User: The target is a DUF2553 family protein from Paenibacillus, or possibly one domain of it: MIRTFQSNERVEAIEFKDLSTIQPIISFTGMSVNVAFAPDGTLKSVTLKKDKTELVAIPGQFIYKNDTGTCGICNYEYLAEKYKEVTGAEK

The starting design is a 94-residue minibinder: DAEPQINIRPLPDAPAPEGIARAYLIRIRASDGRRFQFIIEVDERGRARPRPLDDPRYARYARALSREAVEYPDFLRDPAFLRKLRLALRLLRQ

Predicted complex (target, then binder):
């Protein structure tokens, strides 16, 4: 589920949780996604790539997108410190 | 042995065949180093199907990716690859 956070600048972000979030991440970013697995088969990471941009996320991290469409990776703490989350009720 | 990987590239500017809502270039690297490259297309009902890169509907991408072409018919002989193919198909149907 895409969650919206706000400051003087607005970002949208999606958490990389598990395999169910891969398709939403591709749709959200429009980027190529490389899914890497550990030798025991557990989900290890995703690498997002488009043009010269390369981003790497592990489960629990967020992929965010700013007003210009530029994407980045962060932890929830970064979002919580810099932004106030906008809930659906505050449309 | 290399770590297994599934690379999924959306094809937003590709000419989609009639009835296809989305298409993706899939690149899989098996743990033995073998590489497989193919298309997964998702129709308007959400059904995902693999297609070879030499499919006429994707000829534009085949020419652009010819230097990266790898085995397609042989991937059915590798059980580990089949598991990754099935995973990729499942991921893209959601």
């Amino acid at each position: 589920m895409i969650r919206t956070f706000q400051s003087n600048e607005r970002v949208e972000a999606i958490e990389f949780k598990d395999l169910s979030t891969i398709q939403p991440i591709i749709s959200f970013t429009g980027m190529s996604v490389n899914v890497a697995f550990a030798p025991d088969g557990t989900l290890k990471s995703v690498t997002l790539k488009k043009d010269k941009t390369e981003l790497v996320a592990i489960p629990g991290q967020f992929i965010y997108k700013n007003d210009t469409g530029t994407c980045g990776i962060c932890n929830y703490e970064y979002l919580a410190e810099k932004y106030k989350e906008v809930t659906g009720a505050e449309k | 042995d290399a770590e297994p990987q599934i690379n999924i590239r959306p094809l937003p500017d590709a000419p989609a065949p009639e009835g296809i809502a989305r298409a993706y270039l899939i690149r899989i690297r098996a743990s033995d180093g073998r590489r497989f490259q193919f298309i997964i297309e998702v129709d308007e009902r959400g059904r995902a199907r693999p297609r070879p890169l030499d499919d006429p509907r994707y000829a534009r991408y085949a020419r652009a990716l010819s230097r990266e072409a790898v085995e397609y018919p042989d991937f059915l002989r590798d059980p580990a690859f089949l598991r990754k193919l099935r995973l990729a198909l499942r991921l893209l149907r959601q």

How does it sit on the target?

Expert: Every structure and outcome here is computed, and nothing is measured. The binder's first strand pairs with a target strand, with backbone hydrogen bonds from binder Pro4, Ile6 and Ile8 to target Phe37, Val35 and Val33, respectively. At one end, binder Glu3 forms a salt bridge with target Lys44, and at the other, binder Pro10 rests against target Ile26 and Met31. The binder's third helix sets Leu87 against target Phe37 and Leu91 against target Leu19 and Ile22. This is the working design until a variant outranks it.

User: The first round is P10Q, replacing the proline that meets target Ile26 and Met31. What happens?

Expert: The variant ranks lower, and its position on the target becomes uncertain. A flexible, polar glutamine is probably a poor substitute for a compact ring against these nonpolar side chains.

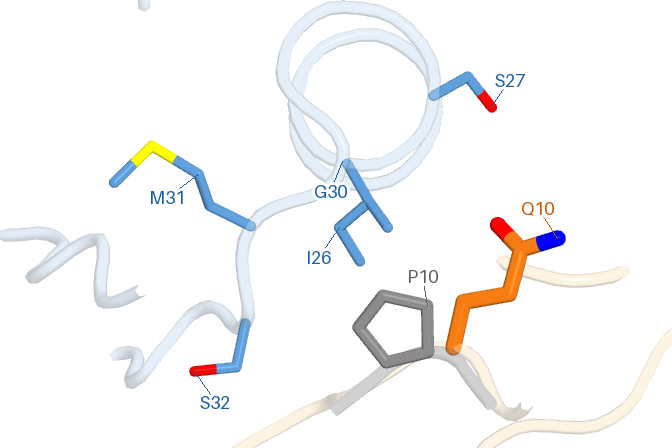
P10Q near target Ile26 and Met31, with the old side chain in gray, the new one in orange and target residues in blue. Only one of the repeated predictions is pictured each time, with dashes for its possible hydrogen bonds; the description keeps to bonds found in a majority of the models.

User: What about P4Y, I6Q, Y24L and L92N together? Pro4 and Ile6 pair with the target strand, Ile6 also leans on target Phe37, and Tyr24 and Leu92 graze target Gln23 and Ile26.

Expert: This set is predicted to weaken binding greatly, and no reliable arrangement of the complex emerges. Making Ile6 polar may spoil a hydrophobic contact, but this round cannot separate the substitutions.

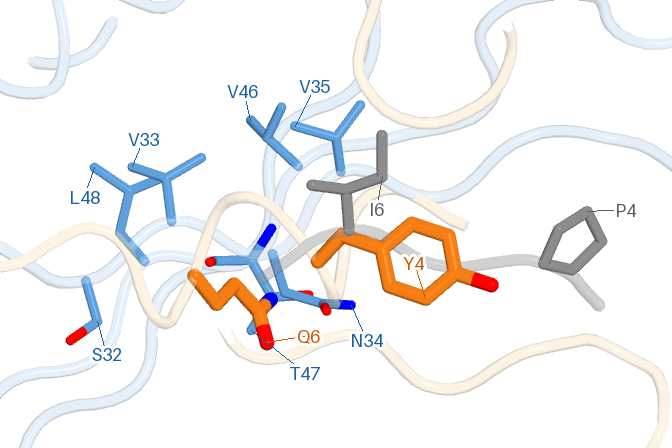
I6Q and P4Y near target Val33, Asn34 and Val35, with the variant laid onto the earlier design's pose.

User: Another round combines E3Q, Q5P, I6Y and Y24F. Glu3 pairs with target Lys44, Gln5 hydrogen-bonds to target Asn34, Ile6 meets target Val35 and Phe37, and Tyr24 skims the target helix. How does it fare?

Expert: It ranks far lower and cannot be placed with confidence. Proline lacks a backbone NH and tends to distort strands, glutamine cannot form a salt bridge, and tyrosine is bulkier than isoleucine. Any of these could contribute.

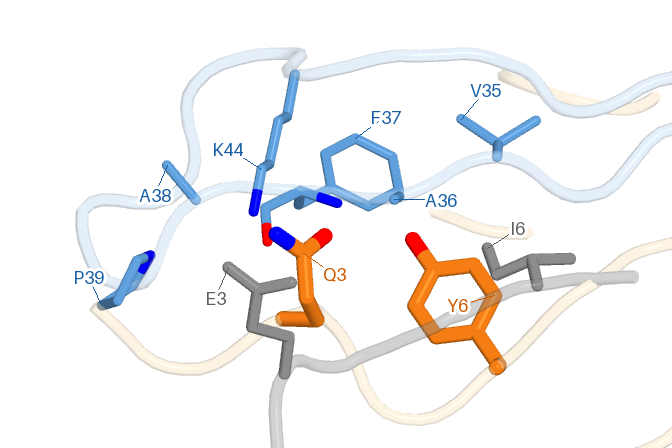
I6Y and E3Q near target Val35, Phe37 and Lys44, with the variant laid onto the earlier design's pose.

User: And P4L alone? Pro4 has a backbone hydrogen bond to target Phe37.

Expert: That substitution is predicted to strengthen binding, so it joins the working design. Leu4 keeps the hydrogen bond and also lies against the target's Phe37, although binder Gln5 loses its packing against target Asn34. The added hydrophobic contact with the aromatic residue probably explains the gain.

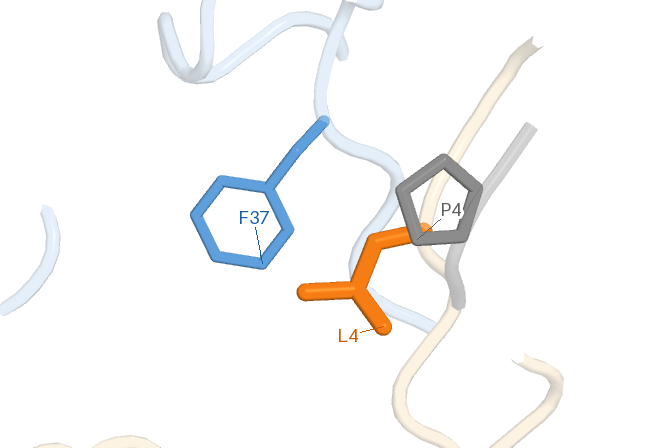
P4L beside target Phe37.

User: Binder Asn7 only brushes target Val33 and Asn34. What does N7L do?

Expert: It ranks far below the working design. Leu7 does settle against target Asn34, but binder Pro10 loses contact with target Met31. Leucine cannot offer that polar asparagine a side-chain hydrogen bond, so the closer contact may be a chemical mismatch.

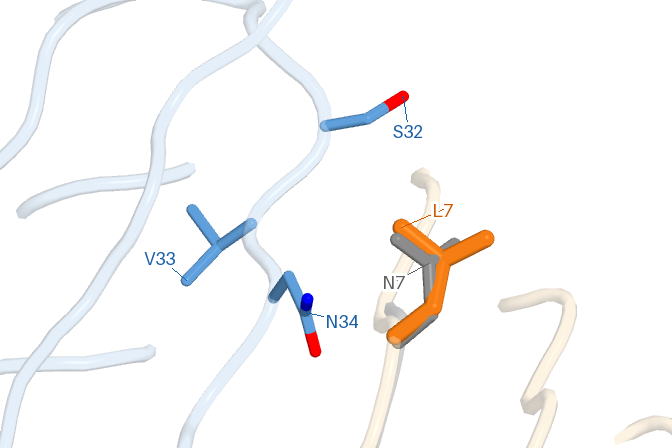
N7L beside target Ser32, Val33 and Asn34.

User: Next come E3L, Y24F, L87E and Q94S. On the target, Glu3 pairs with Lys44, Tyr24 grazes Gln23 and Ile26, Leu87 meets Phe37, and Gln94 rests on Gln23. What is the result?

Expert: Predicted binding is much weaker, with no dependable placement. Losing the salt bridge and putting a charge beside target Phe37 are both plausible causes, though neither is isolated.

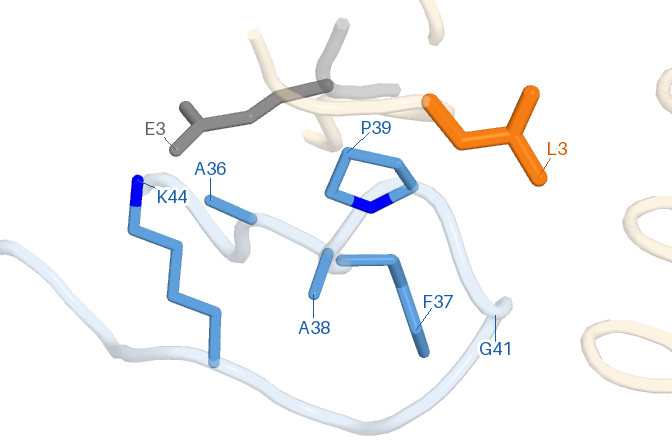
E3L near target Phe37, Pro39 and Lys44.

User: What if Asn7, with its light touch on target Val33 and Asn34, is changed by N7Q?

Expert: The ranking is about the same, so Asn7 stays. Gln7 lies against target Asn34, and binder Ile8 gains packing with target Val33. Leucine also reaches that asparagine yet fares much worse, which suggests that polarity matters more here than contact alone.

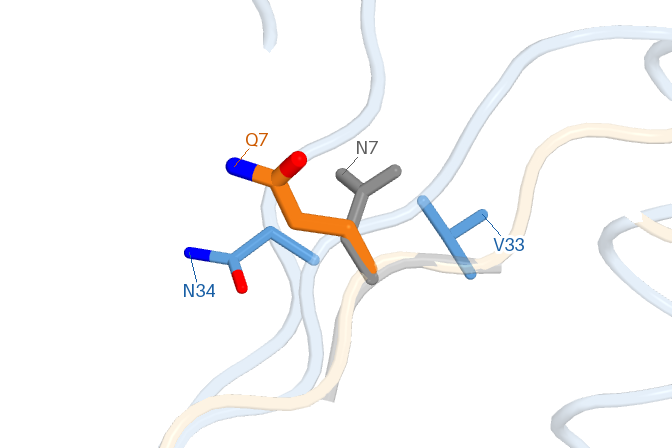
N7Q beside target Val33 and Asn34.

User: Tyr24, on the binder's second strand, makes only glancing contact with target Gln23 and Ile26. How does Y24L do by itself?

Expert: It ranks much lower, and the binder no longer has a well-defined position. The tyrosine's faint contacts do not explain so large an effect. Its ring may support the binder's own fold next to the interface.

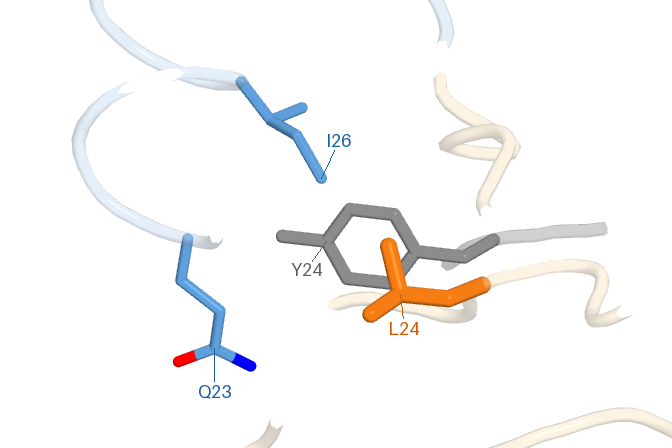
Y24L near target Gln23 and Ile26.

User: And R90K, on the binder's third helix, where Arg90 just reaches target Leu19?

Expert: Predicted binding is essentially unchanged, and Arg90 is retained. Lys90 has no lasting contact with the target. Exchanging one long, positive side chain for another at the rim probably disturbs little.

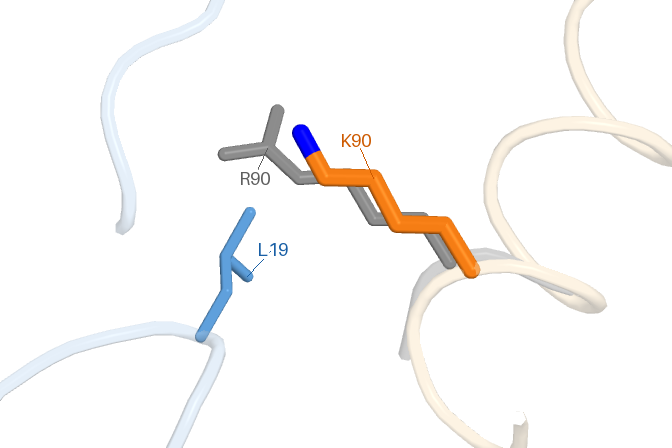
R90K near target Leu19.

User: How about E3Q, P10Y, Y24Q and R90L? Glu3 pairs with target Lys44, Pro10 meets target Ile26 and Met31, and Tyr24 and Arg90 skim the target helix.

Expert: The combination ranks far lower and yields no trustworthy pose. Positions 10 and 24 are each sensitive to a single substitution, making them reasonable suspects, but the blame cannot be apportioned.

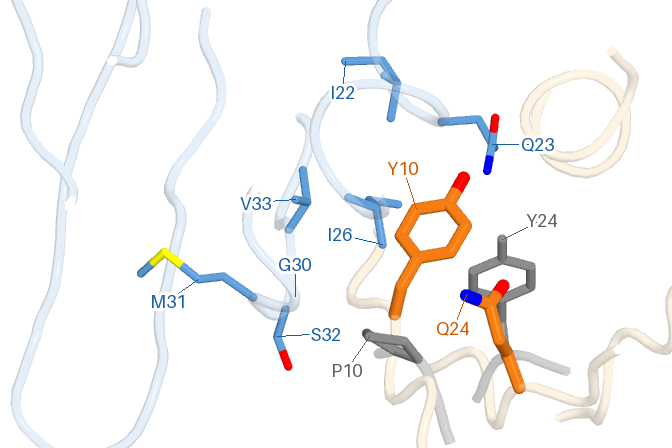
P10Y and Y24Q near target Gln23, Ile26 and Met31, with the variant laid onto the earlier design's pose.

User: Pro17 sits in a binder loop with no persistent target contact. Does P17A matter?

Expert: It ranks higher and is carried forward alongside P4L. Ala17 does not engage the target either, so the contacts offer no explanation. One possibility is that a less constrained loop lets the neighboring strands settle better.

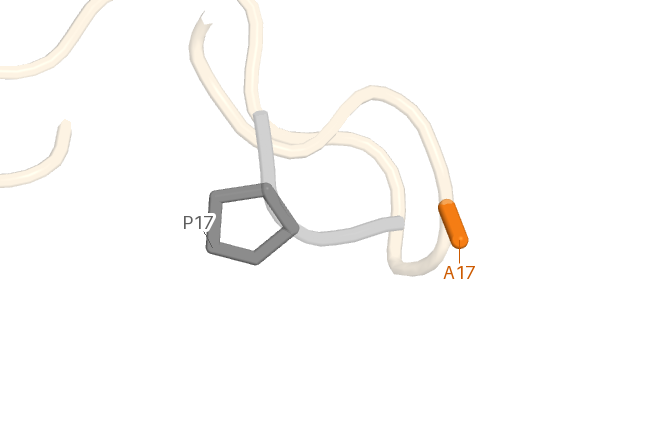
P17A, with the old binder laid onto the new pose and no target residue close enough to draw.

User: Binder Ile6 has a backbone hydrogen bond to target Val35 and leans on target Phe37. What does I6L do?

Expert: It is predicted to weaken binding, so Ile6 stays. Leu6 keeps both interactions, but binder Arg22 loses its contact with target Gln23. Isoleucine branches close to the backbone and favors strands, so its shape may matter as well as its hydrophobicity.

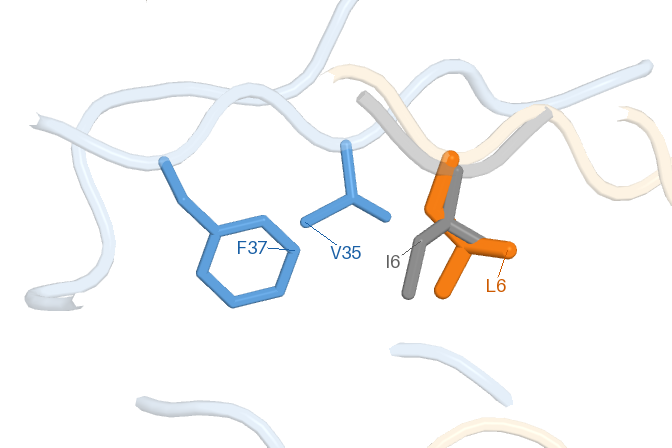
I6L beside target Val35 and Phe37.

User: What about P10W, at the proline lying against target Ile26 and Met31?

Expert: This variant ranks far lower, and how it would dock is unclear. Tryptophan is largely nonpolar, so that property alone is apparently not enough. Together with P10Q, this suggests that the site favors proline's small size or its hold on the backbone.

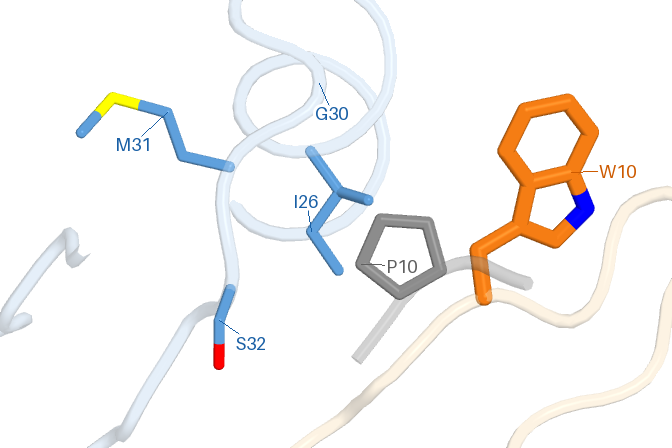
P10W near target Ile26, Gly30, Met31 and Ser32.

User: The next round makes N7D, R9E, A17D and L87A. Asn7 brushes target Val33 and Asn34, Arg9 rests on target Ser32, Ala17 has no steady partner, and Leu87 meets target Phe37. How does it rank?

Expert: Far lower than the working design. Asp7 hydrogen-bonds to target Asn34, Glu9 still meets target Ser32, and binder Ile8 and Tyr24 gain packing with target Val33 and Ile26, respectively. However, Ala87 no longer reaches target Phe37, and binder Arg29 comes near the similarly positive target Lys49. The lost hydrophobic contact and the repulsion may outweigh the gains, though no single substitution can be blamed.

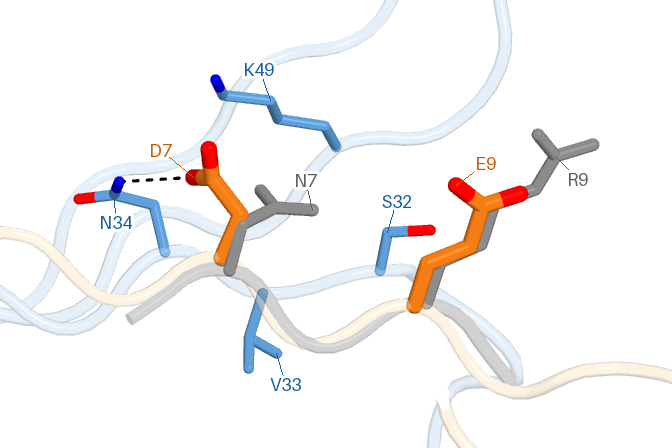
N7D and R9E near target Ser32, Asn34 and Lys49.

User: And L87F alone, replacing the leucine that touches target Phe37?

Expert: A large weakening of binding is predicted, even though Phe87 touches target Leu19 as well as Phe37. The contacts alone do not account for this. The bigger, rigid ring may crowd the space between the binder's helix and the target.

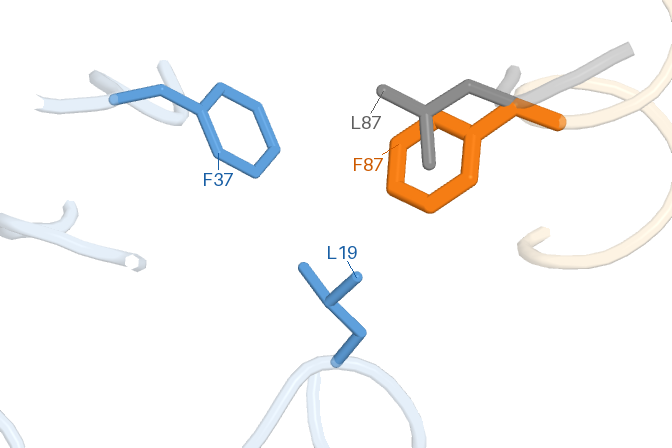
L87F beside target Leu19 and Phe37.

User: What happens with N7D, D54S, E71N and R77K? Asn7 lightly touches target Val33 and Asn34, while the others have no sustained target contact.

Expert: This variant ranks higher, and all four substitutions enter the working design. Asp7 hydrogen-bonds to target Asn34 and forms a salt bridge with target Lys49, while target Ser32 now meets binder Pro10 in place of Arg9. The other new residues remain out of steady contact. The charge pair is an appealing explanation, but N7D is not isolated, and it also appears, without that salt bridge, in an earlier set that ranks far lower.

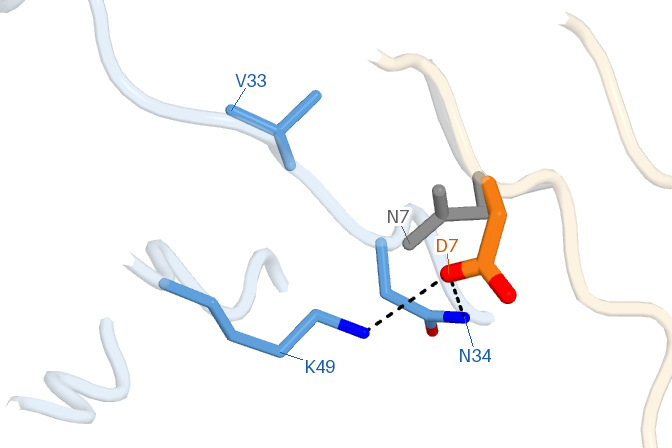
N7D beside target Val33, Asn34 and Lys49.

User: Binder Ser66 lies in a loop with no regular target partner. What does S66D change?

Expert: The two designs rank about level, so Ser66 stays. Asp66 finds no steady partner on the target either, which probably explains why the added charge matters little.

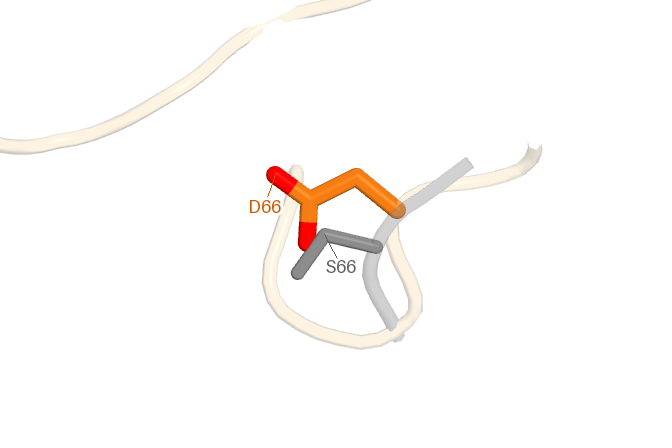
S66D, with no target residue close enough to draw.

User: And L4Y, R9Q, R22H and L91N? On the target, Leu4 hydrogen-bonds to and lies against Phe37, Arg9 now only grazes Ser32, Arg22 rests on Gln23, and Leu91 covers Leu19 and Ile22.

Expert: Together they are predicted to weaken binding sharply, leaving the complex too uncertain to read contacts from. A polar asparagine probably suits the target's Leu19 and Ile22 poorly, and tyrosine may be too large at binder position 4, but the effects cannot be separated.

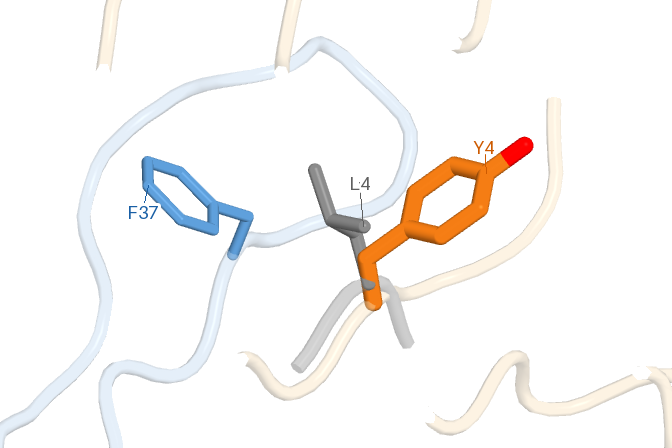
L4Y near target Phe37.

User: Which design ranks highest overall?

Expert: The one carrying P4L, N7D, P17A, D54S, E71N and R77K. It ranks far higher than the starting design, and its interface is predicted with confidence.

Its sequence is: DAELQIDIRPLPDAPAAEGIARAYLIRIRASDGRRFQFIIEVDERGRARPRPLSDPRYARYARALSREAVNYPDFLKDPAFLRKLRLALRLLRQ

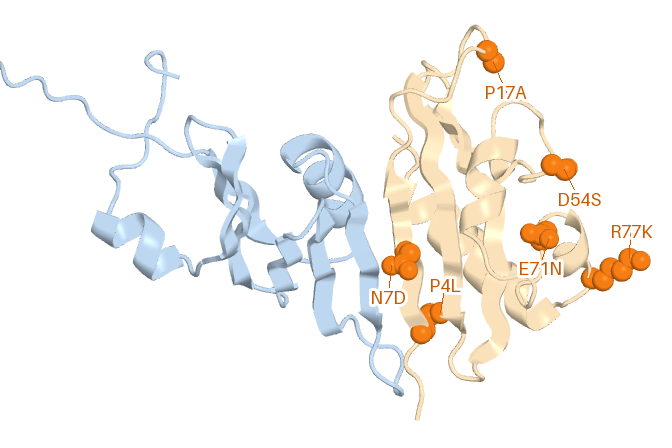
The whole final complex, with the target in pale blue, the binder in pale orange and the side chains that differ from the start as orange spheres.

User: What does this target want from a binder?

Expert: The predictions favor a strand whose backbone pairs with target Val33, Val35 and Phe37, supported by closely fitting nonpolar side chains. Binder Leu4, Ile6 and Leu87 gather around target Phe37. Binder Ile8 covers target Ile26 and Val33, the compact Pro10 meets target Ile26, Met31 and Ser32, and Leu91 lies against target Leu19 and Ile22.

Around this core, they favor complementary polar groups: binder Glu3 opposite target Lys44, binder Arg22 against target Gln23, and a polar residue at binder position 7, where the top design's aspartate reaches target Asn34 and Lys49. Binder Tyr24 appears worth keeping despite its slight contact, and alanine is preferred to proline at position 17 for reasons the interface does not show.

The clearest things to avoid in the binder are glutamine or tryptophan at position 10, leucine at 6, 7 or 24, and phenylalanine at 87. Polar residues at 6, 87 and 91 also look unfavorable, though that evidence comes only from combined substitutions. Extra contact does not by itself improve predicted binding, which seems to depend on each side chain matching its site in shape and polarity.